Scientist: The target is stage III sporulation protein D, a putative DeoR family transcriptional regulator from Bacillota.

Target sequence: MQDHIRERVLKIAAYLVQHNCTVRQAAIVFRVSKSTVHKDVTERLPRLNEDLAGKVRQVLDQNKAERHLRGGEATRKKYQEKKERRISPPVAE

Starting minibinder sequence: SYELKSPRARAILEIALEVARNDFLDMYEDKRGRVSERELRNLGRDIMELFGEEFGFGTIPGEDIRAMRRLVLEAIRRFYREAQQ

Here is the predicted structure of the unmutated complex.
Amino acid sequence: MQDHIRERVLKIAAYLVQHNCTVRQAAIVFRVSKSTVHKDVTERLPRLNEDLAGKVRQVLDQNKAERHLRGGEATRKKYQEKKERRISPPVAE
Amino acid sequence: SYELKSPRARAILEIALEVARNDFLDMYEDKRGRVSERELRNLGRDIMELFGEEFGFGTIPGEDIRAMRRLVLEAIRRFYREAQQ
């Protein structure tokens, strides 16, 4: 595995856990597709750091469950966990 | 680029081309250079879906959206030719 891919995999994983964000949001931040983020954290990450892979799986599973929820409870949990940082796409200002 | 009239489309395309380069290189290495034309087209389509979902194309003229799709695929094909050299 090339060094820049290894570094990207670890950075994406840390970002997902720190921000409790979606694969789509991480894809934009790290300039890769959703498929690449998914491959990075499901196929590559376990070979680099199994504990971090487990934490990312929890984030992804929670995002999937929240996608199916309609109530305010999932929104309140997500709001509390994400209120410190916003994910902004790089757009020219 | 030269075909896009919307400044927002131009800004989105710039980011999309970075994604296209990174994803192409990852796929090319992962497949040891054995990348099909279908896989190139699928990559371009997936990138355009990502940006449509994340940013929305609602203020972008349809002709600019069609040009963006073409330009992303053309860039991916260029990356492929360059990798073959």

Colleague: All structures and binding effects here are computational predictions, not measurements.

Scientist: What does D23S, in the binder's first helix, do?

Colleague: It is computed to be strongly favorable, and this candidate becomes the running best. The aspartate rests against target V32 and S33, hydrogen bonding to the S33 backbone and the S33 and T36 side chains. Serine gives up the packing but keeps those bonds. A small, neutral hydroxyl probably serves them without the cost of stripping water from a carboxylate. Elsewhere, binder D30 settles against target K39, and binder E53 against target R24.

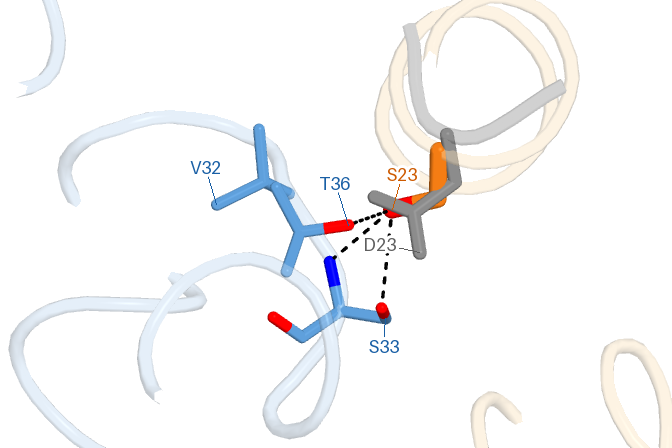
D23S beside target V32, S33 and T36, with the old side chain gray, the new one orange and target residues blue. Dashes in these pictures mark polar contacts in a single prediction; only those that persist from model to model count as bonds in the text.

Scientist: With S23 carried forward, what about D26F, one turn along?

Colleague: That is computed to be highly unfavorable. Binder D26 forms salt bridges with target R8 and R44 and touches T36, although it lies near the target's like-charged D40. With phenylalanine, the binder cannot be placed reliably. Losing the charge pairing and pushing a ring into a polar site likely outweigh any relief from repulsion.

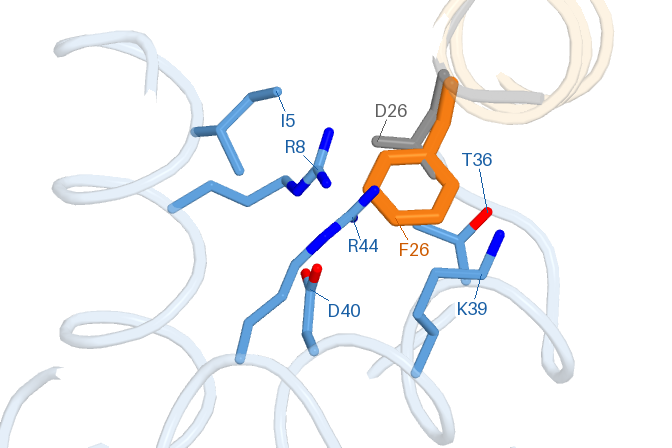
D26F overlaid on the earlier pose, near target R8, T36, D40 and R44.

Scientist: How does E53N fare in the binder's second helix?

Colleague: The computed effect is unfavorable by a wide margin. Glutamate lies against target R24 and forms a salt bridge with K34, whereas the shorter, neutral asparagine only grazes target R24 and Q80. Binder S23 also loses its bond to target T36. A new contact between binder E54 and target K83 apparently cannot compensate.

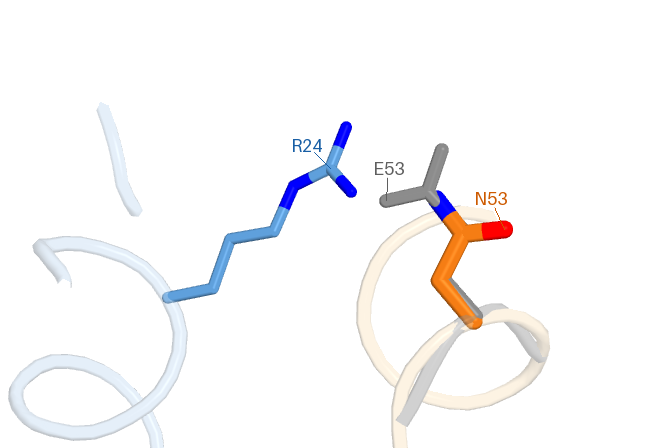
E53N near target R24, with the old binder superimposed on the new pose.

Scientist: And E18D, in the first helix?

Colleague: It is computed to be unfavorable. Either acid touches target R31 and forms a salt bridge with it, so the local contacts do not explain the difference. Binder S23 does lose its hydrogen bond to target T36, which could mean that reaching the arginine with a shorter side chain disturbs the neighboring fit.

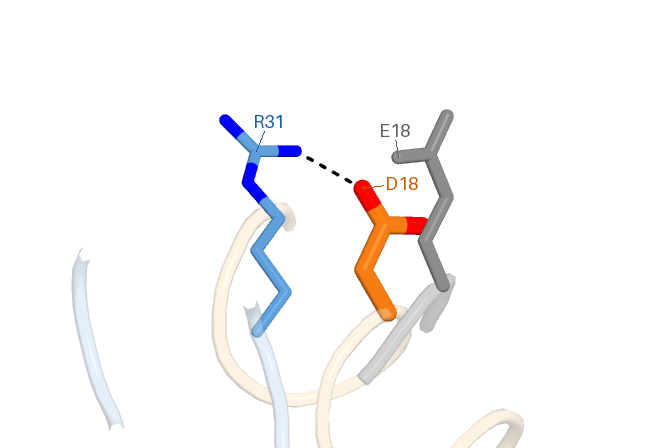
E18D beside target R31.

Scientist: What happens with E18H at the same position?

Colleague: Histidine is computed to be very unfavorable. No dependable binding arrangement emerges, so its contacts are unknown. A mostly neutral ring is presumably a poor replacement for glutamate, whose flexible chain lies along target R31 while its carboxylate pairs with the positive charge.

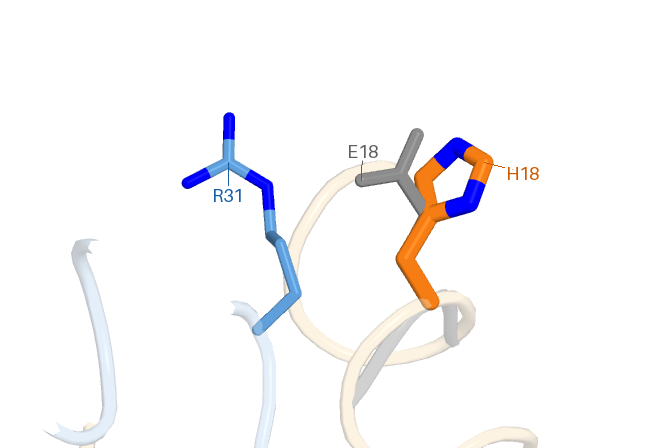
E18H placed on the earlier pose, beside target R31.

Scientist: The next candidate changes the adjacent binder residue with V19W.

Colleague: That carries a large computed penalty. Valine nestles against target R31 and V32, in a loop, and the tryptophan variant has no trustworthy pose. Both side chains are hydrophobic, so the likely difficulty is fitting an indole ring where the first helix meets that loop.

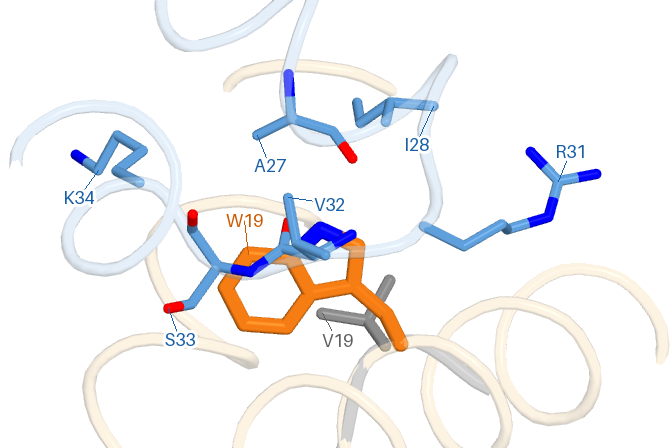
V19W overlaid on the earlier pose, among target A27, I28, R31, V32 and S33.

Scientist: What does D46Y do in the second helix?

Colleague: It comes out strongly unfavorable in the calculation. Aspartate only brushes target S35, and tyrosine makes similarly faint contact with target R24 and K34, but the pose shifts. Binder V19 loses target V32, and binder S23 loses its bonds to target S33. Binder D26 gains hydrogen bonds to target S33 and T36, and binder F55 meets target P89, yet these seem a poor exchange for the earlier grip on the loop.

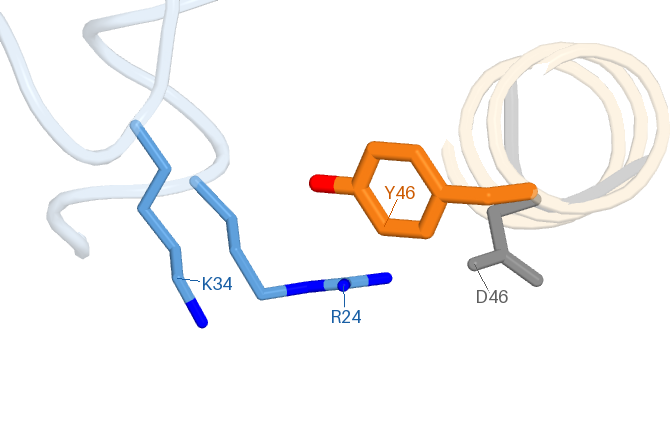
D46Y near target R24 and K34, with the old binder aligned to the new pose.

Scientist: Back in the first helix, how does D30S compare?

Colleague: It is computed to be favorable, so the running best is now D23S+D30S. Aspartate leans on target K39 and forms salt bridges with K39 and R44, while serine hydrogen bonds to K39. These contacts do not readily explain the gain, though exposed salt bridges often contribute little once the cost of displacing water is paid.

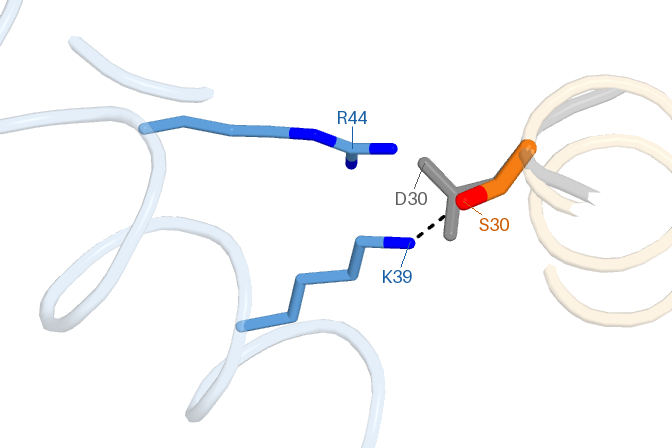
D30S near target K39 and R44, with the old binder superimposed on the new pose.

Scientist: What about L43P, in the second helix?

Colleague: The computed result is severely unfavorable. Leucine just skims target S33, and proline has no lasting target contact. Binder S23 loses its bonds to target T36 and the S33 backbone, although binder D26 is no longer close to target D40. Proline lacks the amide hydrogen that helices rely on, so it may distort the scaffold supporting the interface.

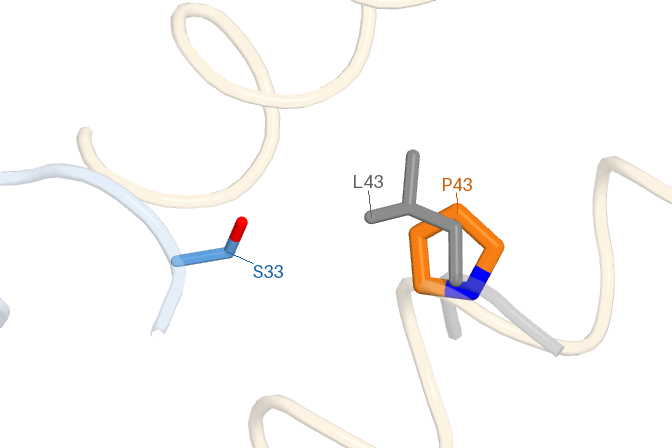
L43P near target S33.

Scientist: And D46E, a turn further along?

Colleague: This substitution is computed to be favorable, making D23S+D30S+D46E the running best. Where aspartate scarcely reaches target S35, glutamate fits against K34 and S35, hydrogen bonding to their backbone and to the S35 side chain. The extra methylene appears to bring the carboxylate within reach of those donors without changing the charge.

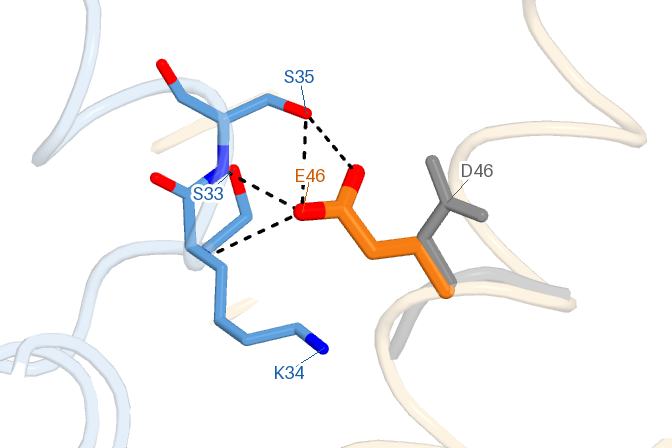
D46E beside target S33, K34 and S35.

Scientist: On that background, what is the effect of S30L?

Colleague: Leucine is computed to be unfavorable. In the running best, binder S30 hydrogen bonds to target K39 and R44. Leucine merely rests against K39, and the bond from binder S23 to target T36 disappears. These basic target residues seem to prefer a partner with an oxygen to offer.

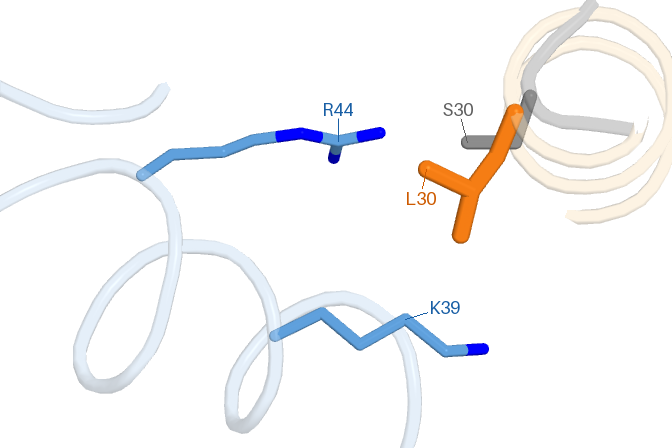
S30L beside target K39 and R44.

Scientist: How does the candidate with V19N do?

Colleague: It is computed to be markedly unfavorable. Asparagine keeps valine's contacts with target R31 and V32 and adds hydrogen bonds to the V32 and S33 backbone. Binder I47 and F51 also gain contacts with target S33 and I28, respectively, while binder S23 loses its bond to target T36. The contacts alone do not explain so large a drop. Perhaps burying the amide costs more than its new bonds return.

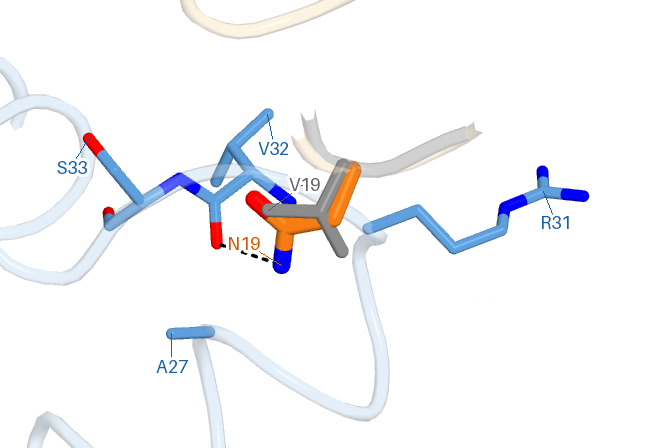
V19N near target A27, R31, V32 and S33, with the old binder aligned to the new pose.

Scientist: What follows from E46F in the second helix?

Colleague: A heavily unfavorable computed effect, with no reliable placement of the binder. A phenyl ring cannot reproduce glutamate's hydrogen bonds to target K34 and S35. Together with the tyrosine result, this suggests that the position needs reach ending in a flexible polar group, which aromatic bulk does not supply.

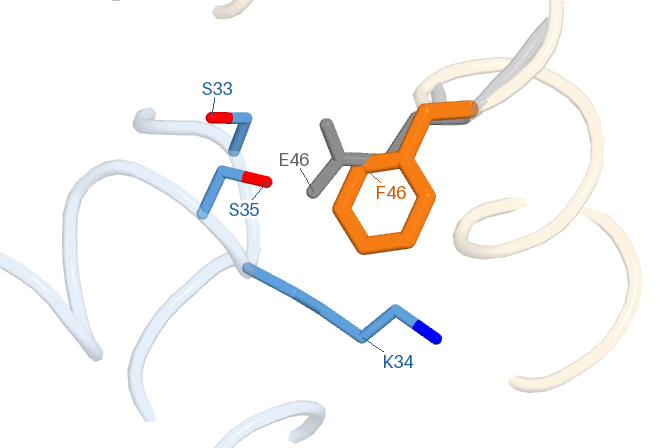
E46F placed on the earlier pose, beside target S33, K34 and S35.

Scientist: What if S30D restores the starting residue there?

Colleague: That is computed to be about neutral, and the running best keeps serine. Aspartate replaces the hydrogen bonds to target K39 and R44 with salt bridges and leans on K39, while binder D26 gains contact with target T36. Serine's earlier advantage is not evident with binder E46 present, so it may depend on the surrounding sequence.

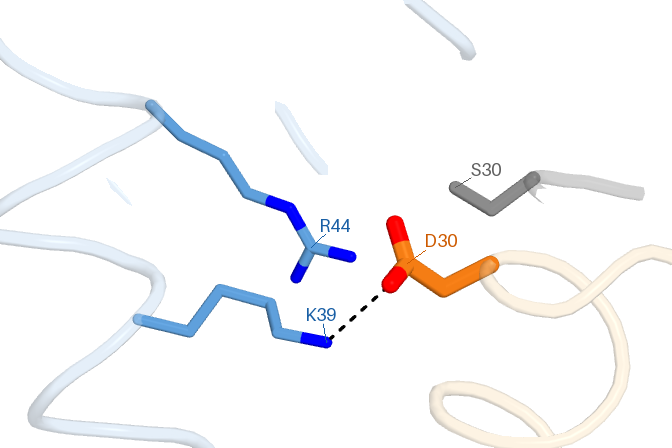
S30D beside target K39 and R44.

Scientist: Next is R45N, in the second helix.

Colleague: Predicted binding is essentially unchanged, and the substitution is not carried forward. Neither arginine nor asparagine makes a persistent contact with the target. That probably explains why this charge can go, even directly beside binder E46.

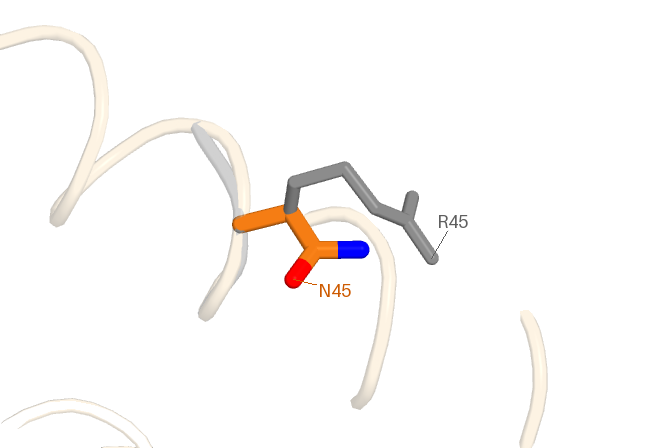
R45N with the old binder superimposed on the new pose and no target residue close enough to draw.

Scientist: How about L50Y, further along that helix?

Colleague: Tyrosine is computed to be highly unfavorable. Binder L50 sits among target R24, A27, I28 and K34, where the long arginine and lysine stems can extend a nonpolar surface. The variant yields no credible pose. A longer, rigid ring with a hydroxyl tip probably fits poorly in a space that suits leucine.

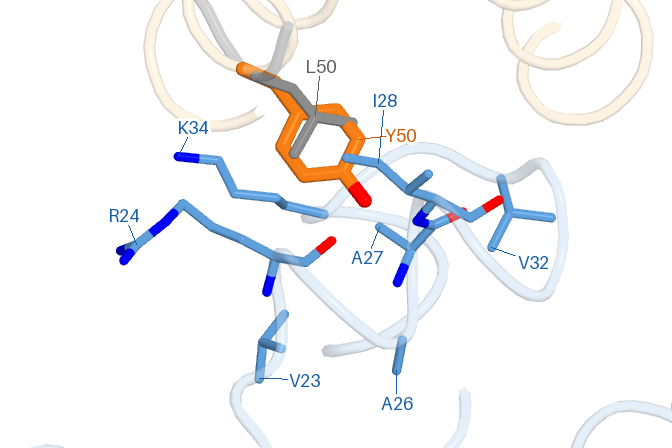
L50Y overlaid on the earlier pose, among target R24, A27, I28 and K34.

Scientist: What does E29Y do in the first helix?

Colleague: It makes little computed difference, so glutamate stays. Binder E29 hydrogen bonds to target Q2, near the start of that chain, while tyrosine finds no stable partner. The bond seems to be peripheral and to contribute little.

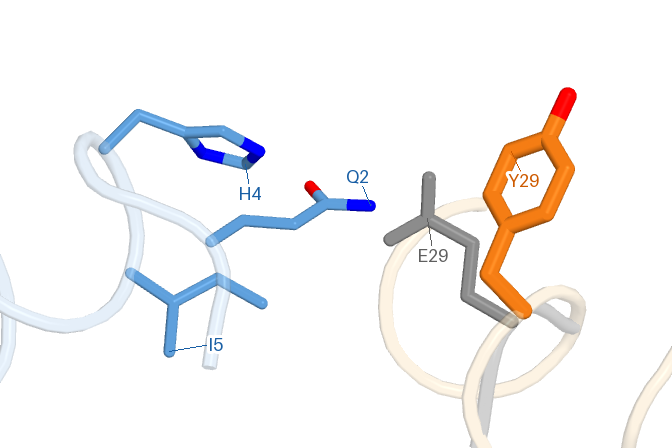
E29Y near target Q2, H4 and I5.

Scientist: And V19T?

Colleague: The calculation puts it level with the running best, which retains valine. Threonine preserves the contacts with target R31 and V32, while binder I47 meets target S33 and binder F51 meets target I28. Unlike asparagine, threonine shares valine's compact, beta-branched form, so some polarity appears acceptable when the shape is kept.

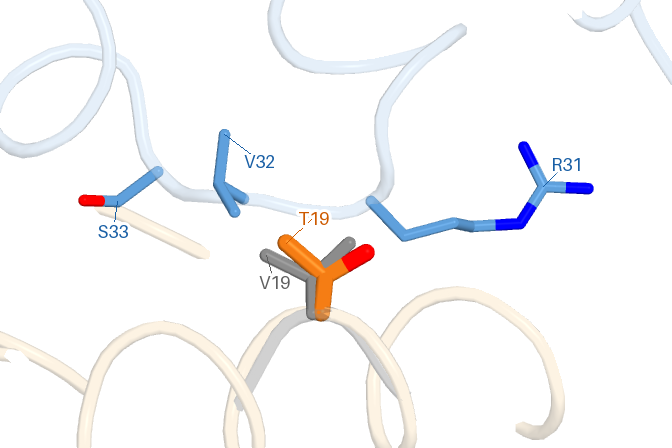
V19T near target R31, V32 and S33, with the old binder aligned to the new pose.

Scientist: How does V19Y compare with the running best?

Colleague: It is computed to be unfavorable by a large margin. Valine's fit against target R31 and V32 gives way to a complex too uncertain to interpret. As with tryptophan, the ring is probably too large for the space beside the loop.

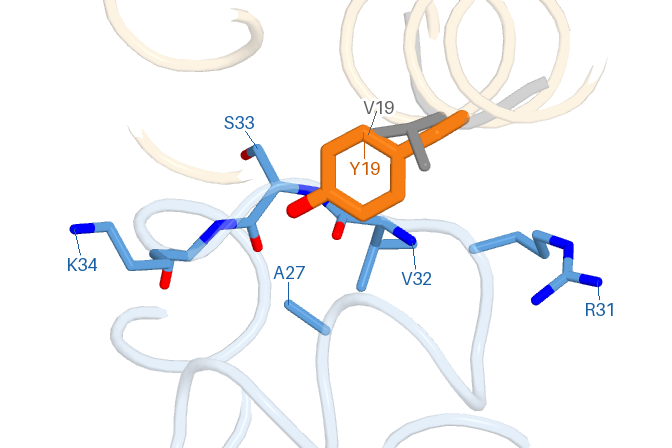
V19Y placed on the earlier pose, among target A27, R31, V32, S33 and K34.

Scientist: Which candidate is best overall?

Colleague: D23S+D30S+D46E, which is computed to be far more favorable than the start and has a confidently predicted interface.

Its sequence is: SYELKSPRARAILEIALEVARNSFLDMYESKRGRVSERELRNLGREIMELFGEEFGFGTIPGEDIRAMRRLVLEAIRRFYREAQQ

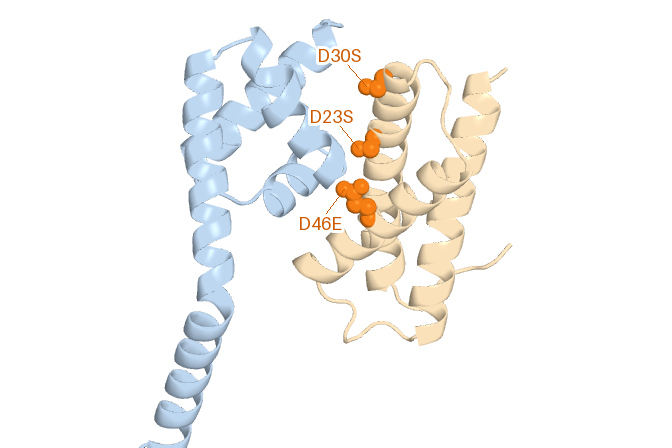
The final complex, with the target pale blue, the binder pale orange and the side chains changed by D23S+D30S+D46E as orange spheres.

Scientist: So what does this target want from a binder?

Colleague: The predictions favor a close fit around target R31 through T36. On the binder, that means a small serine at 23, bonding to target S33 and T36, and a glutamate at 46, long enough to reach target K34 and S35. Binder position 19 suits compact, branched valine or threonine. At 18, glutamate is the preferred partner for target R31, which binder I15 and N22 also contact, though neither is varied here.

Around that center, the predictions favor acids facing basic residues: binder D26 with target R8 and R44, and binder E53 with target K34. Binder L50 supplies nonpolar contact around target A27 and I28, with the untested binder E54 and F55 also meeting I28. Binder position 30 accepts serine or aspartate in the final background, and 29 and 45 tolerate the substitutions tried.

The changes to avoid in the binder, by these predictions, are aromatic rings at 18, 19, 26, 46 and 50, shorter side chains at 18 and 53, asparagine at 19, leucine at 30, and proline at 43 within the second helix.